# Replacements in a nanobody against a glucoside-specific PTS component

The starting design was a nanobody (VHH) modelled with all three CDR loops against the PTS system glucoside-specific EIICBA component from Erysipelotrichales, possibly a single domain of it. All structures and binding outcomes here were computed, and none came from an assay.

Target sequence: MLKNIFKMKKIFQIYSPVNGKCVDLKDVNDQMFADKIMGEGVAFKYNGNTIYSPCKGKIVAVASTKHALGIETEDGIEILVHVGLETAEFNGNGFELLVNQNDKVTIGQPLLKIDRDFFETHHTDLITPVVVTSKGLNIEFTNKEEVTIKDVVMMINR

Starting design: QLQLQESGPGLVKPSETLSLTCTVSGGSIINFFYAWSWIRQPPGKGLEWIGHIDFRGYANYNPSLENRVTISVDTSKNQFSLKLSSVTAADTAVYYCARGRNVLEENPDFDYRGQGTLVTVSS

Computed backbone of the complex, before any changes:
């Protein structure tokens, strides 16, 4: 009993950034994500125009092309939110950042607005990987296909 | 543990191009959270930021140098490089490569830095 108290596990919960479908990274048409080069995670297909924060943390990385954000938790866990595939090529067109570097964010806070009509006109896949780039973590994934921003999609143990 | 090591000629003639390479070991240059920087320290002076690049090749430069500087990345070799053209004696300095956060503005905080290499501009 006392031994278990001193071996407290830290469980960190990562929420869906959208209301939509949670899909396996292997189904992302980008080898960097499909082969987990960018980290372990899941991806999302959705019809909405807003990306919400999957976790509480601080914005510590911001792509110059506004298509991706890096969030660091208080415990130092690094979460990448990458909006769409090949969306860097538009140099920020189609995206409106709602946050800046060093901003603190909370679960479900709006991060980024998407001009879906712009990307649809350019035949852009808006599938959105959310990956844990930190090493040495034990991650459990949801089996839910349909998710909302109130659903936990990943649990990080140990 | 992540390590950065500068390499290149220690002597460069005036008007020529200074060329340095930074080899990253103990970690991958392919990392969205970080940008890869060149900084320098002329004799008896403070540190000067030259510029940085992310793994995809998006670079930002010190405006005072941007017309003479190119930073490049080679992810297959886990390396990034500096070229500074048309050098003068004023470019004599210890040059360092460094890692900082991948942010839109100049980031003065580096969590890893190489040992530095002296480059002397002299005829």
């Amino acid at each position: 009993m006392l031994k278990n108290i001193f071996k407290m596990k830290k469980i960190f919960q990562i929420y869906s950034p959208v209301n939509g479908k949670c899909v396996d990274l292997k189904d992302v048409n980008d080898q960097m994500f499909a082969d987990k080069i960018m980290g372990e995670g899941v991806a999302f297909k959705y019809n909405g125009n807003t990306i919400y924060s999957p976790c509480k943390g601080k914005i510590v990385a911001v792509a110059s092309t506004k298509h991706a954000l890096g969030i660091e938790t208080e415990d130092g866990i690094e979460i990448l939110v990458h909006v769409g595939l090949e969306t860097a090529e538009f140099n920020g067109n189609g995206f409106e950042l709602l946050v800046n570097q060093n901003d603190k964010v909370t679960i479900g806070q709006p991060l980024l607005k998407i001009d879906r009509d712009f990307f649809e006109t350019h035949h852009t896949d808006l599938i959105t990987p959310v990956v844990v780039t930190s090493k040495g973590l034990n991650i459990e994934f949801t089996n839910k296909e349909e998710v909302t921003i109130k659903d936990v999609v990943m649990m990080i143990n140990r | 543990q992540l390590q950065l090591q500068e390499s290149g000629p220690g002597l460069v003639k005036p008007s020529e191009t200074l060329s340095l390479t930074c080899t990253v070991s103990g970690g991958s240059i392919i990392n969205f959270f970080y940008a890869w920087s060149w900084i320098r320290q002329p004799p008896g002076k403070g540190l000067e930021w030259i510029g940085h690049i992310d793994f995809r090749g998006y670079a930002n430069y010190n405006p005072s140098l941007e017309n003479r500087v190119t930073i490049s990345v080679d992810t297959s070799k886990n390396q990034f490089s500096l070229k500074l053209s048309s050098v003068t004696a004023a470019d004599t300095a210890v040059y360092y490569c460094a890692r900082g956060r991948n942010v839109l503005e100049e980031n003065p905080d580096f969590d890893y830095r190489g040992q530095g290499t002296l480059v002397t501009v002299s005829s």

Numbering is sequential along each chain and follows no antibody scheme. In CDR1, Phe32 and Phe33 covered a largely nonpolar target patch that included Val60, Ala61, Ala68, Gly70 and Leu80. In CDR2, Phe55 met target Met32 and Met38, while Tyr58 lay against target Thr65 and Ala88. In CDR3, Arg101 formed salt bridges with target Glu72 and Glu78, and Asn102 paired its backbone with that of target Val62.

## R56F + V103T + L104Y

This mutant was predicted to bind more tightly than the start and became the best design so far. Arg56 had hydrogen-bonded to target His67 and His82, which Phe56 only grazed. Thr103 stayed against target Gln101, and Tyr104 kept leucine's packing on target Val62 and Ser64 but lost its backbone hydrogen bond to Gln101. Binder Phe32 gained contact with target Val62 and Gly70. Better packing may have outweighed the lost bonds, although this mutant alone could not single out a replacement.

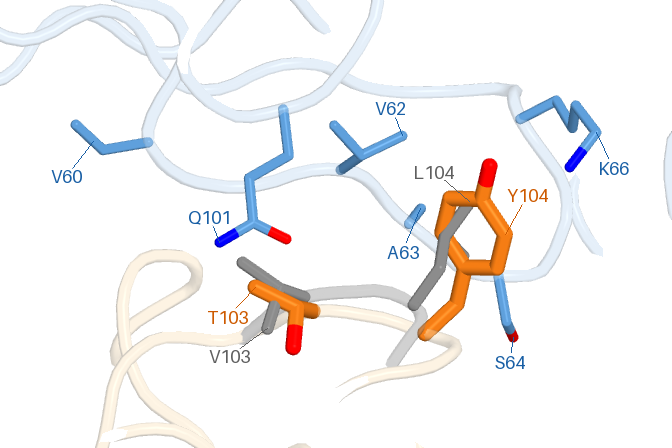
L104Y and V103T, with old side chains gray and new ones orange, beside target Val62, Ser64 and Gln101 in blue. These views use one predicted model apiece and draw its polar contacts as dashes; a bond that most other predictions lack is treated as absent in the text.

## D109P

Predicted affinity rose with D109P, which was carried forward. Neither residue at this CDR3 position made steady contact with the target. Elsewhere, binder Tyr104 reached target Leu97, while CDR1 lost some packing. Proline restricts the backbone and may have steadied the loop, but the contacts did not explain the gain.

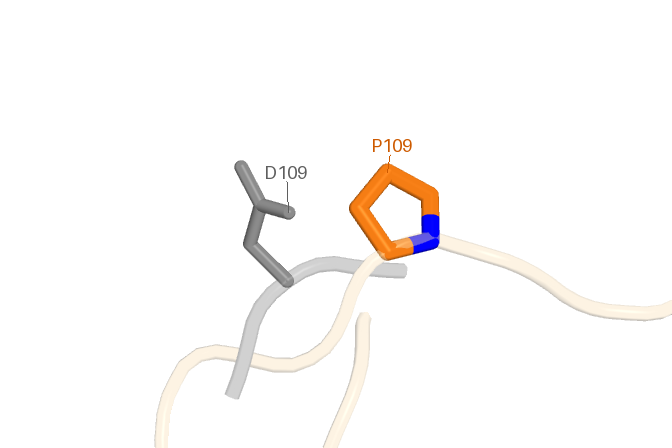
D109P, with no target residue close enough to be drawn.

## R101I

The R101I mutant was predicted to bind far worse and was dropped. Arg101 had rested on target Val60 and paired with Glu72 and Glu78; with isoleucine, the nanobody could not be placed reliably. Leaving these acidic target residues without a positive partner was the likely cause.

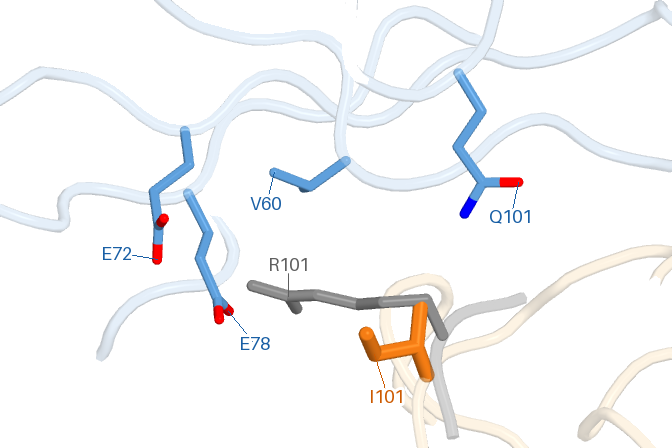
R101I beside target Val60, Glu72 and Glu78.

## F55H + N102G

Together, F55H + N102G were expected to hurt, and neither was kept. His55 only brushed target Met38, where phenylalanine had packed. Gly102 lost the backbone pairing with target Val62, although binder Thr103 gained a hydrogen bond to that backbone. Either the more polar ring or a more flexible CDR3 could have been responsible.

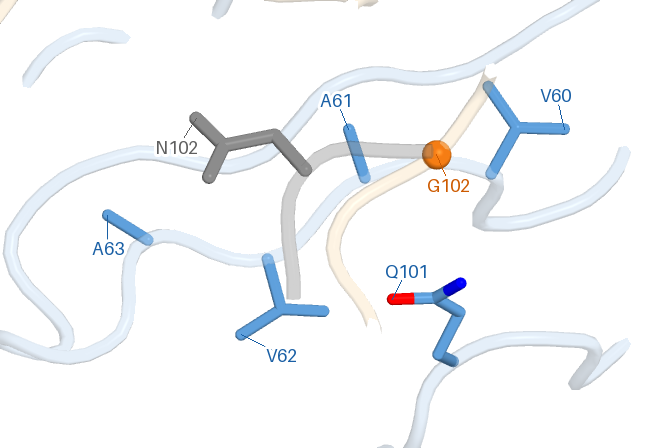
N102G beside target Val60, Val62 and Gln101.

## T103V + Y104L

Predicted affinity was about unchanged by T103V + Y104L, so the best design so far stood. Val103 replaced a hydrogen bond to target Gln101 with packing, while Leu104 lost target Leu97 and regained its backbone bond to Gln101. Because restoring both starting residues cost little, R56F probably accounted for the first mutant's gain.

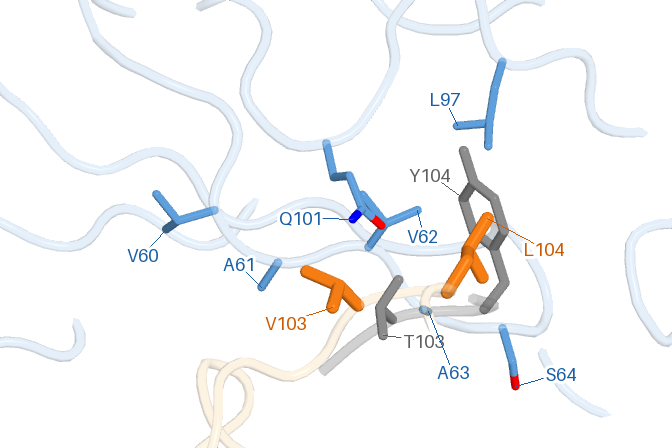
T103V and Y104L beside target Val62, Ser64, Leu97 and Gln101.

## F55L + Y58H

The F55L + Y58H mutant was predicted to bind about as well and was not adopted. Leu55 preserved the packing on target Met38, and His58 held target Thr65 but lost Ala88. An aliphatic side chain apparently suited the methionine about as well as a ring did.

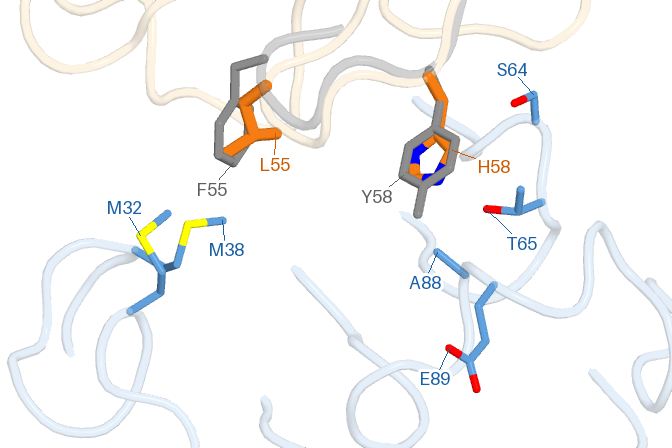
F55L and Y58H beside target Met38, Thr65 and Ala88.

## N102W

With N102W, predicted affinity fell sharply, and asparagine stayed. Tryptophan traded the backbone pairing with target Val62 for a backbone bond to Gln101. Binder Phe33, Arg101 and Thr103 also lost contacts, suggesting that the bulky ring displaced its neighbours along the target strand.

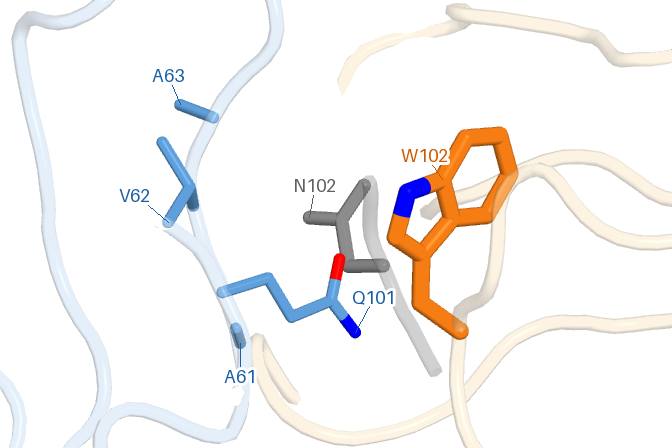
N102W beside target Ala61, Val62 and Gln101.

## F33R + N102Y

The F33R + N102Y mutant was expected to be a far weaker binder and was discarded. Phe33 had covered the nonpolar patch and Asn102 had paired with target Val62, but the mutant had no dependable binding mode. A charge on that patch, bulk at position 102, or both could explain this.

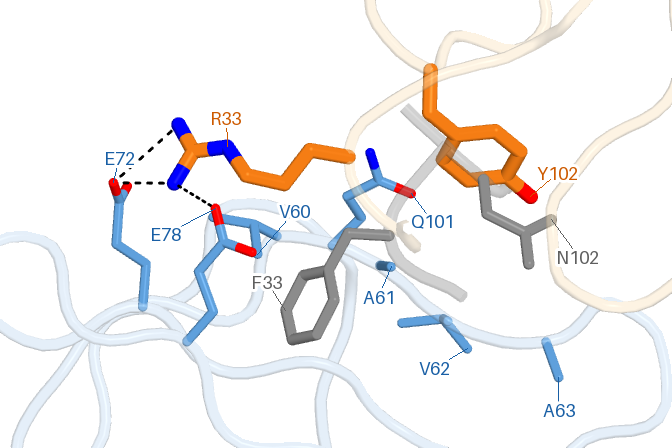
F33R and N102Y beside target Val60, Val62 and Glu78.

## F33Q + F55V

F33Q + F55V was expected to hurt greatly and was not retained. The rings had packed around target Val60 and on target Met38, respectively, and without them the nanobody's placement was uncertain. Polar glutamine and short valine probably covered these surfaces poorly, though their effects were not separated.

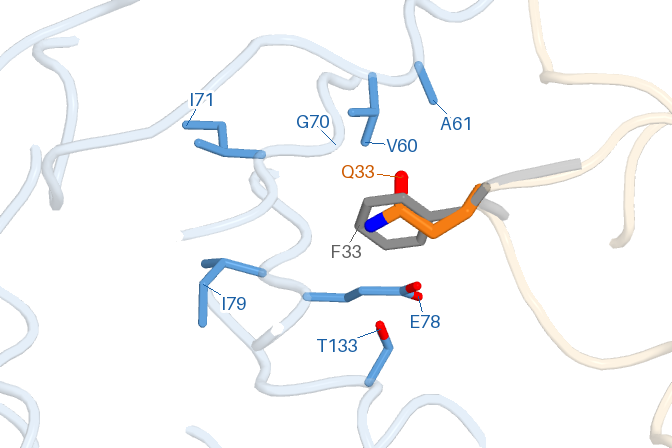
F33Q beside target Val60, Gly70 and Ile79.

## Y104M

Y104M left predicted affinity roughly level, and tyrosine remained. Methionine kept target Ser64 but lost Val62 and Leu97, while binder Phe33 gained target Leu80. The aromatic ring therefore seemed dispensable.

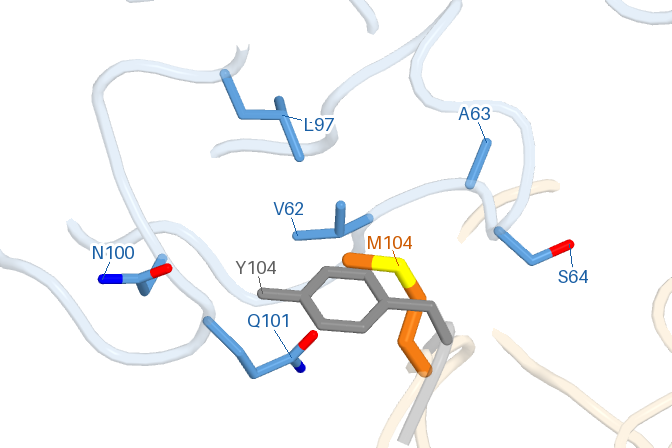
Y104M beside target Val62, Ser64 and Leu97.

## R101D

Predicted affinity fell steeply with R101D, which was rejected. No reliable complex emerged once the salt-bridging arginine was gone. Aspartate would likely repel target Glu72 and Glu78, but neutral isoleucine had also fared badly, pointing to the loss of arginine itself.

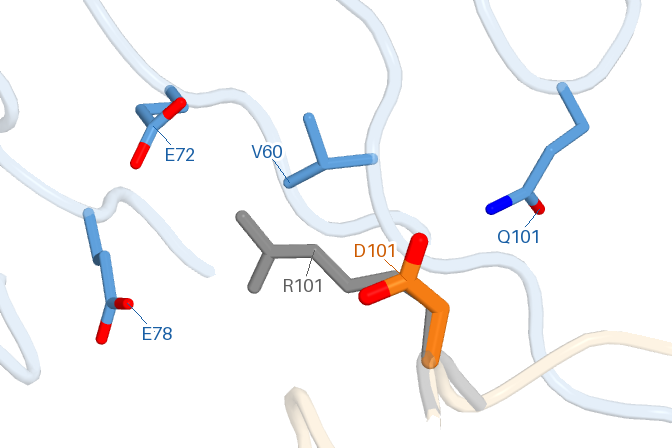
R101D beside target Val60, Glu72 and Glu78.

## Y104T

The Y104T mutant was predicted to bind more weakly and was set aside. Threonine kept target Ser64 and lost Val62 and Leu97. Methionine had done the same without penalty, so the contacts alone did not explain the result. Position 104 may prefer something larger and more hydrophobic, as tyrosine, leucine and methionine all are.

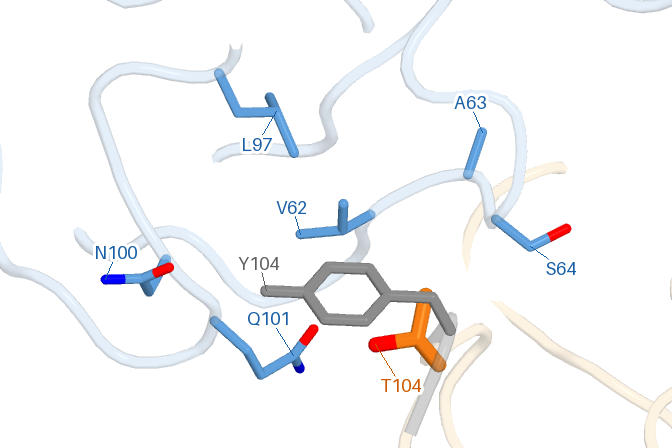
Y104T beside target Val62, Ser64 and Leu97.

## T103V

On its own, T103V was expected neither to help nor to hurt, and threonine stayed. Valine packed against target Gln101 instead of hydrogen-bonding to it, and binder Tyr104 lost target Leu97. A new hydrogen bond from binder Glu105 to target Gln101 may have compensated.

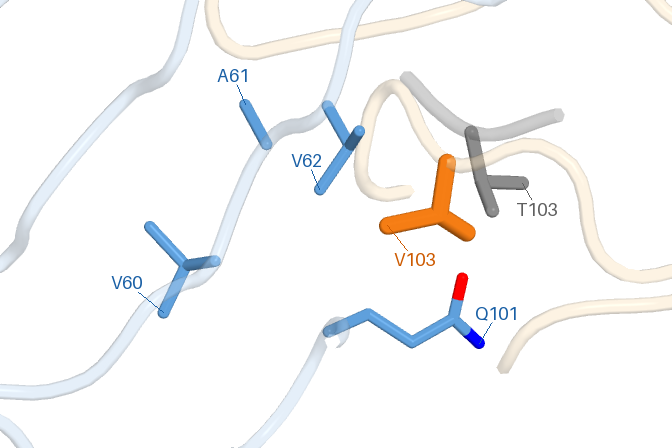
T103V beside target Val62 and Gln101.

## N60L + G100S

The N60L + G100S mutant was expected to be a stronger binder and became the best design so far. Asn60 in CDR2 had skimmed target Ser64, whereas Leu60 made no lasting contact, nor did either residue at CDR3 position 100. However, the backbone of binder Asn102 gained a hydrogen bond to target Gln101, and that of binder Thr103 paired with target Val62. One or both replacements may have seated CDR3 better against the strand.

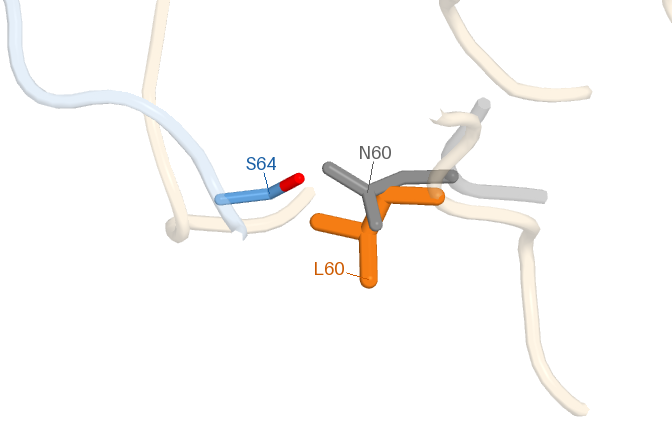
N60L beside target Ser64.

## F33N + Y58H + Y104L

With F33N + Y58H + Y104L, the nanobody was predicted to bind much worse, and none was kept. All three old rings had packed against the target, but the mutant could not be positioned with confidence. Since Y58H and Y104L had been tolerated in other combinations, suspicion fell on small, polar Asn33.

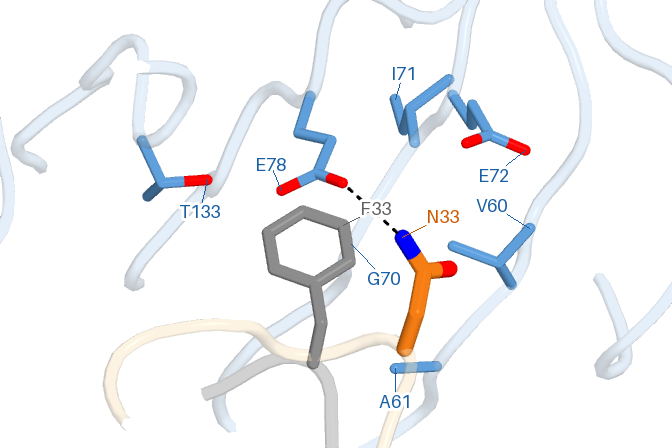
F33N beside target Val60, Gly70 and Glu78.

## F33S + F56Y + Y58L

A large fall in predicted affinity followed F33S + F56Y + Y58L, which was discarded. Previously, Phe33 had covered the nonpolar patch, Phe56 had grazed target His82, and Tyr58 had met target Thr65 and Ala88. The mutant's placement was unreliable, as with every mutant lacking Phe33, although the CDR2 replacements may have contributed.

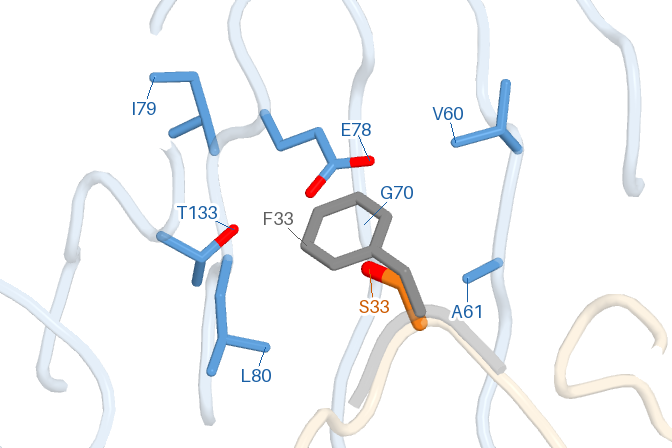
F33S, laid onto the earlier design's pose, beside target Val60, Gly70 and Ile79.

## F32Y + F56T + T103N

This mutant was predicted to bind worse and was not carried forward. Tyr32 hydrogen-bonded to target His82 and reached Met38, but gave up phenylalanine's contacts with target Ala61, Ala63, Leu69 and Gly70. Thr56 lost the slight contact with target His82, and Asn103 packed against target Gln101 without threonine's hydrogen bonds to it and Val62. The new bond apparently did not repay these combined losses.

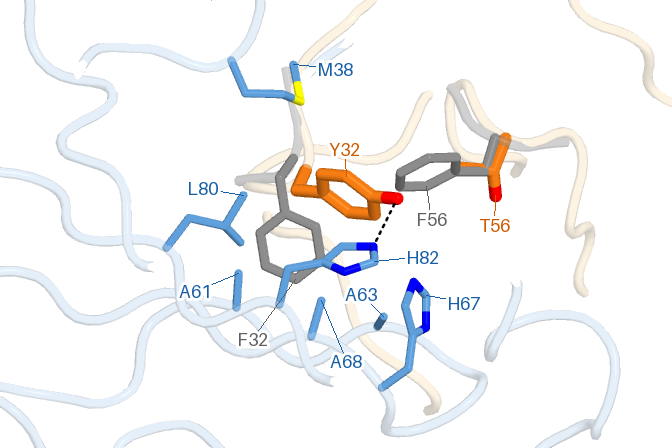
F32Y and F56T beside target Met38, Ala68, Leu80 and His82.

## F55L + N102D

F55L + N102D was expected to hurt severely and was rejected. Leu55 lost target Met32 and scarcely reached Met38. Asp102 kept the backbone bond to target Gln101, but both it and binder Thr103 lost their pairing with target Val62. F55L had been tolerated in another background, making the charged aspartate the likelier cause.

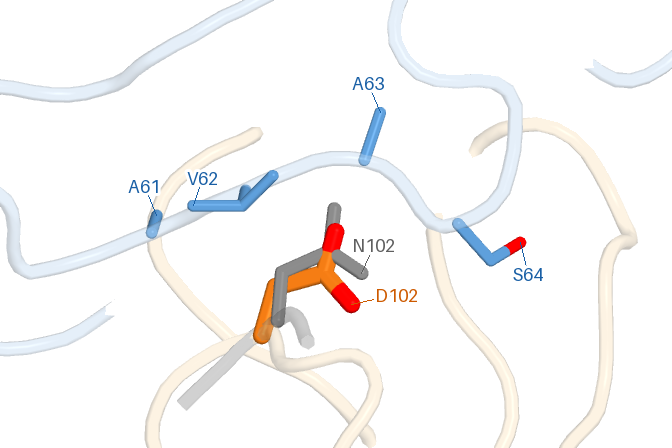
N102D beside target Ala61, Val62, Ala63 and Ser64.

## R56F + N60L + G100S + V103T + L104Y + D109P

The best design overall carried these six replacements. It was predicted to bind far more tightly than the start, with moderate confidence in the modelled interface.

Final design: QLQLQESGPGLVKPSETLSLTCTVSGGSIINFFYAWSWIRQPPGKGLEWIGHIDFFGYALYNPSLENRVTISVDTSKNQFSLKLSSVTAADTAVYYCARSRNTYEENPPFDYRGQGTLVTVSS

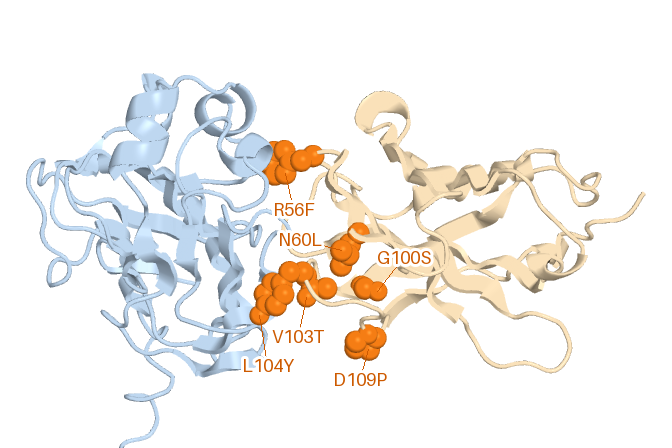
The final complex, with the target pale blue, the binder pale orange and side chains that differ from the start as orange spheres.

## What the predictions favored

The predictions favored phenylalanines at binder positions 32 and 33 on the target's nonpolar patch, and arginine at 101 beside its acidic residues, finally bridging to target Glu72. They also favored asparagine at 102, with the CDR3 backbone paired to target Val62. Every mutant that altered these four positions was predicted to bind worse, though only 101 and 102 were tested alone.

The binder's other contacts were more permissive: phenylalanine or leucine at 55, tyrosine or histidine at 58, threonine or valine at 103, and tyrosine, leucine or methionine at 104. Predicted gains appeared to come from positions with little direct contact, namely Pro109, Leu60 together with Ser100, and probably Phe56. The predictions argued against polar or charged residues at 33, losing the positive charge at 101, glycine, aspartate or large rings at 102, and a short polar side chain at 104.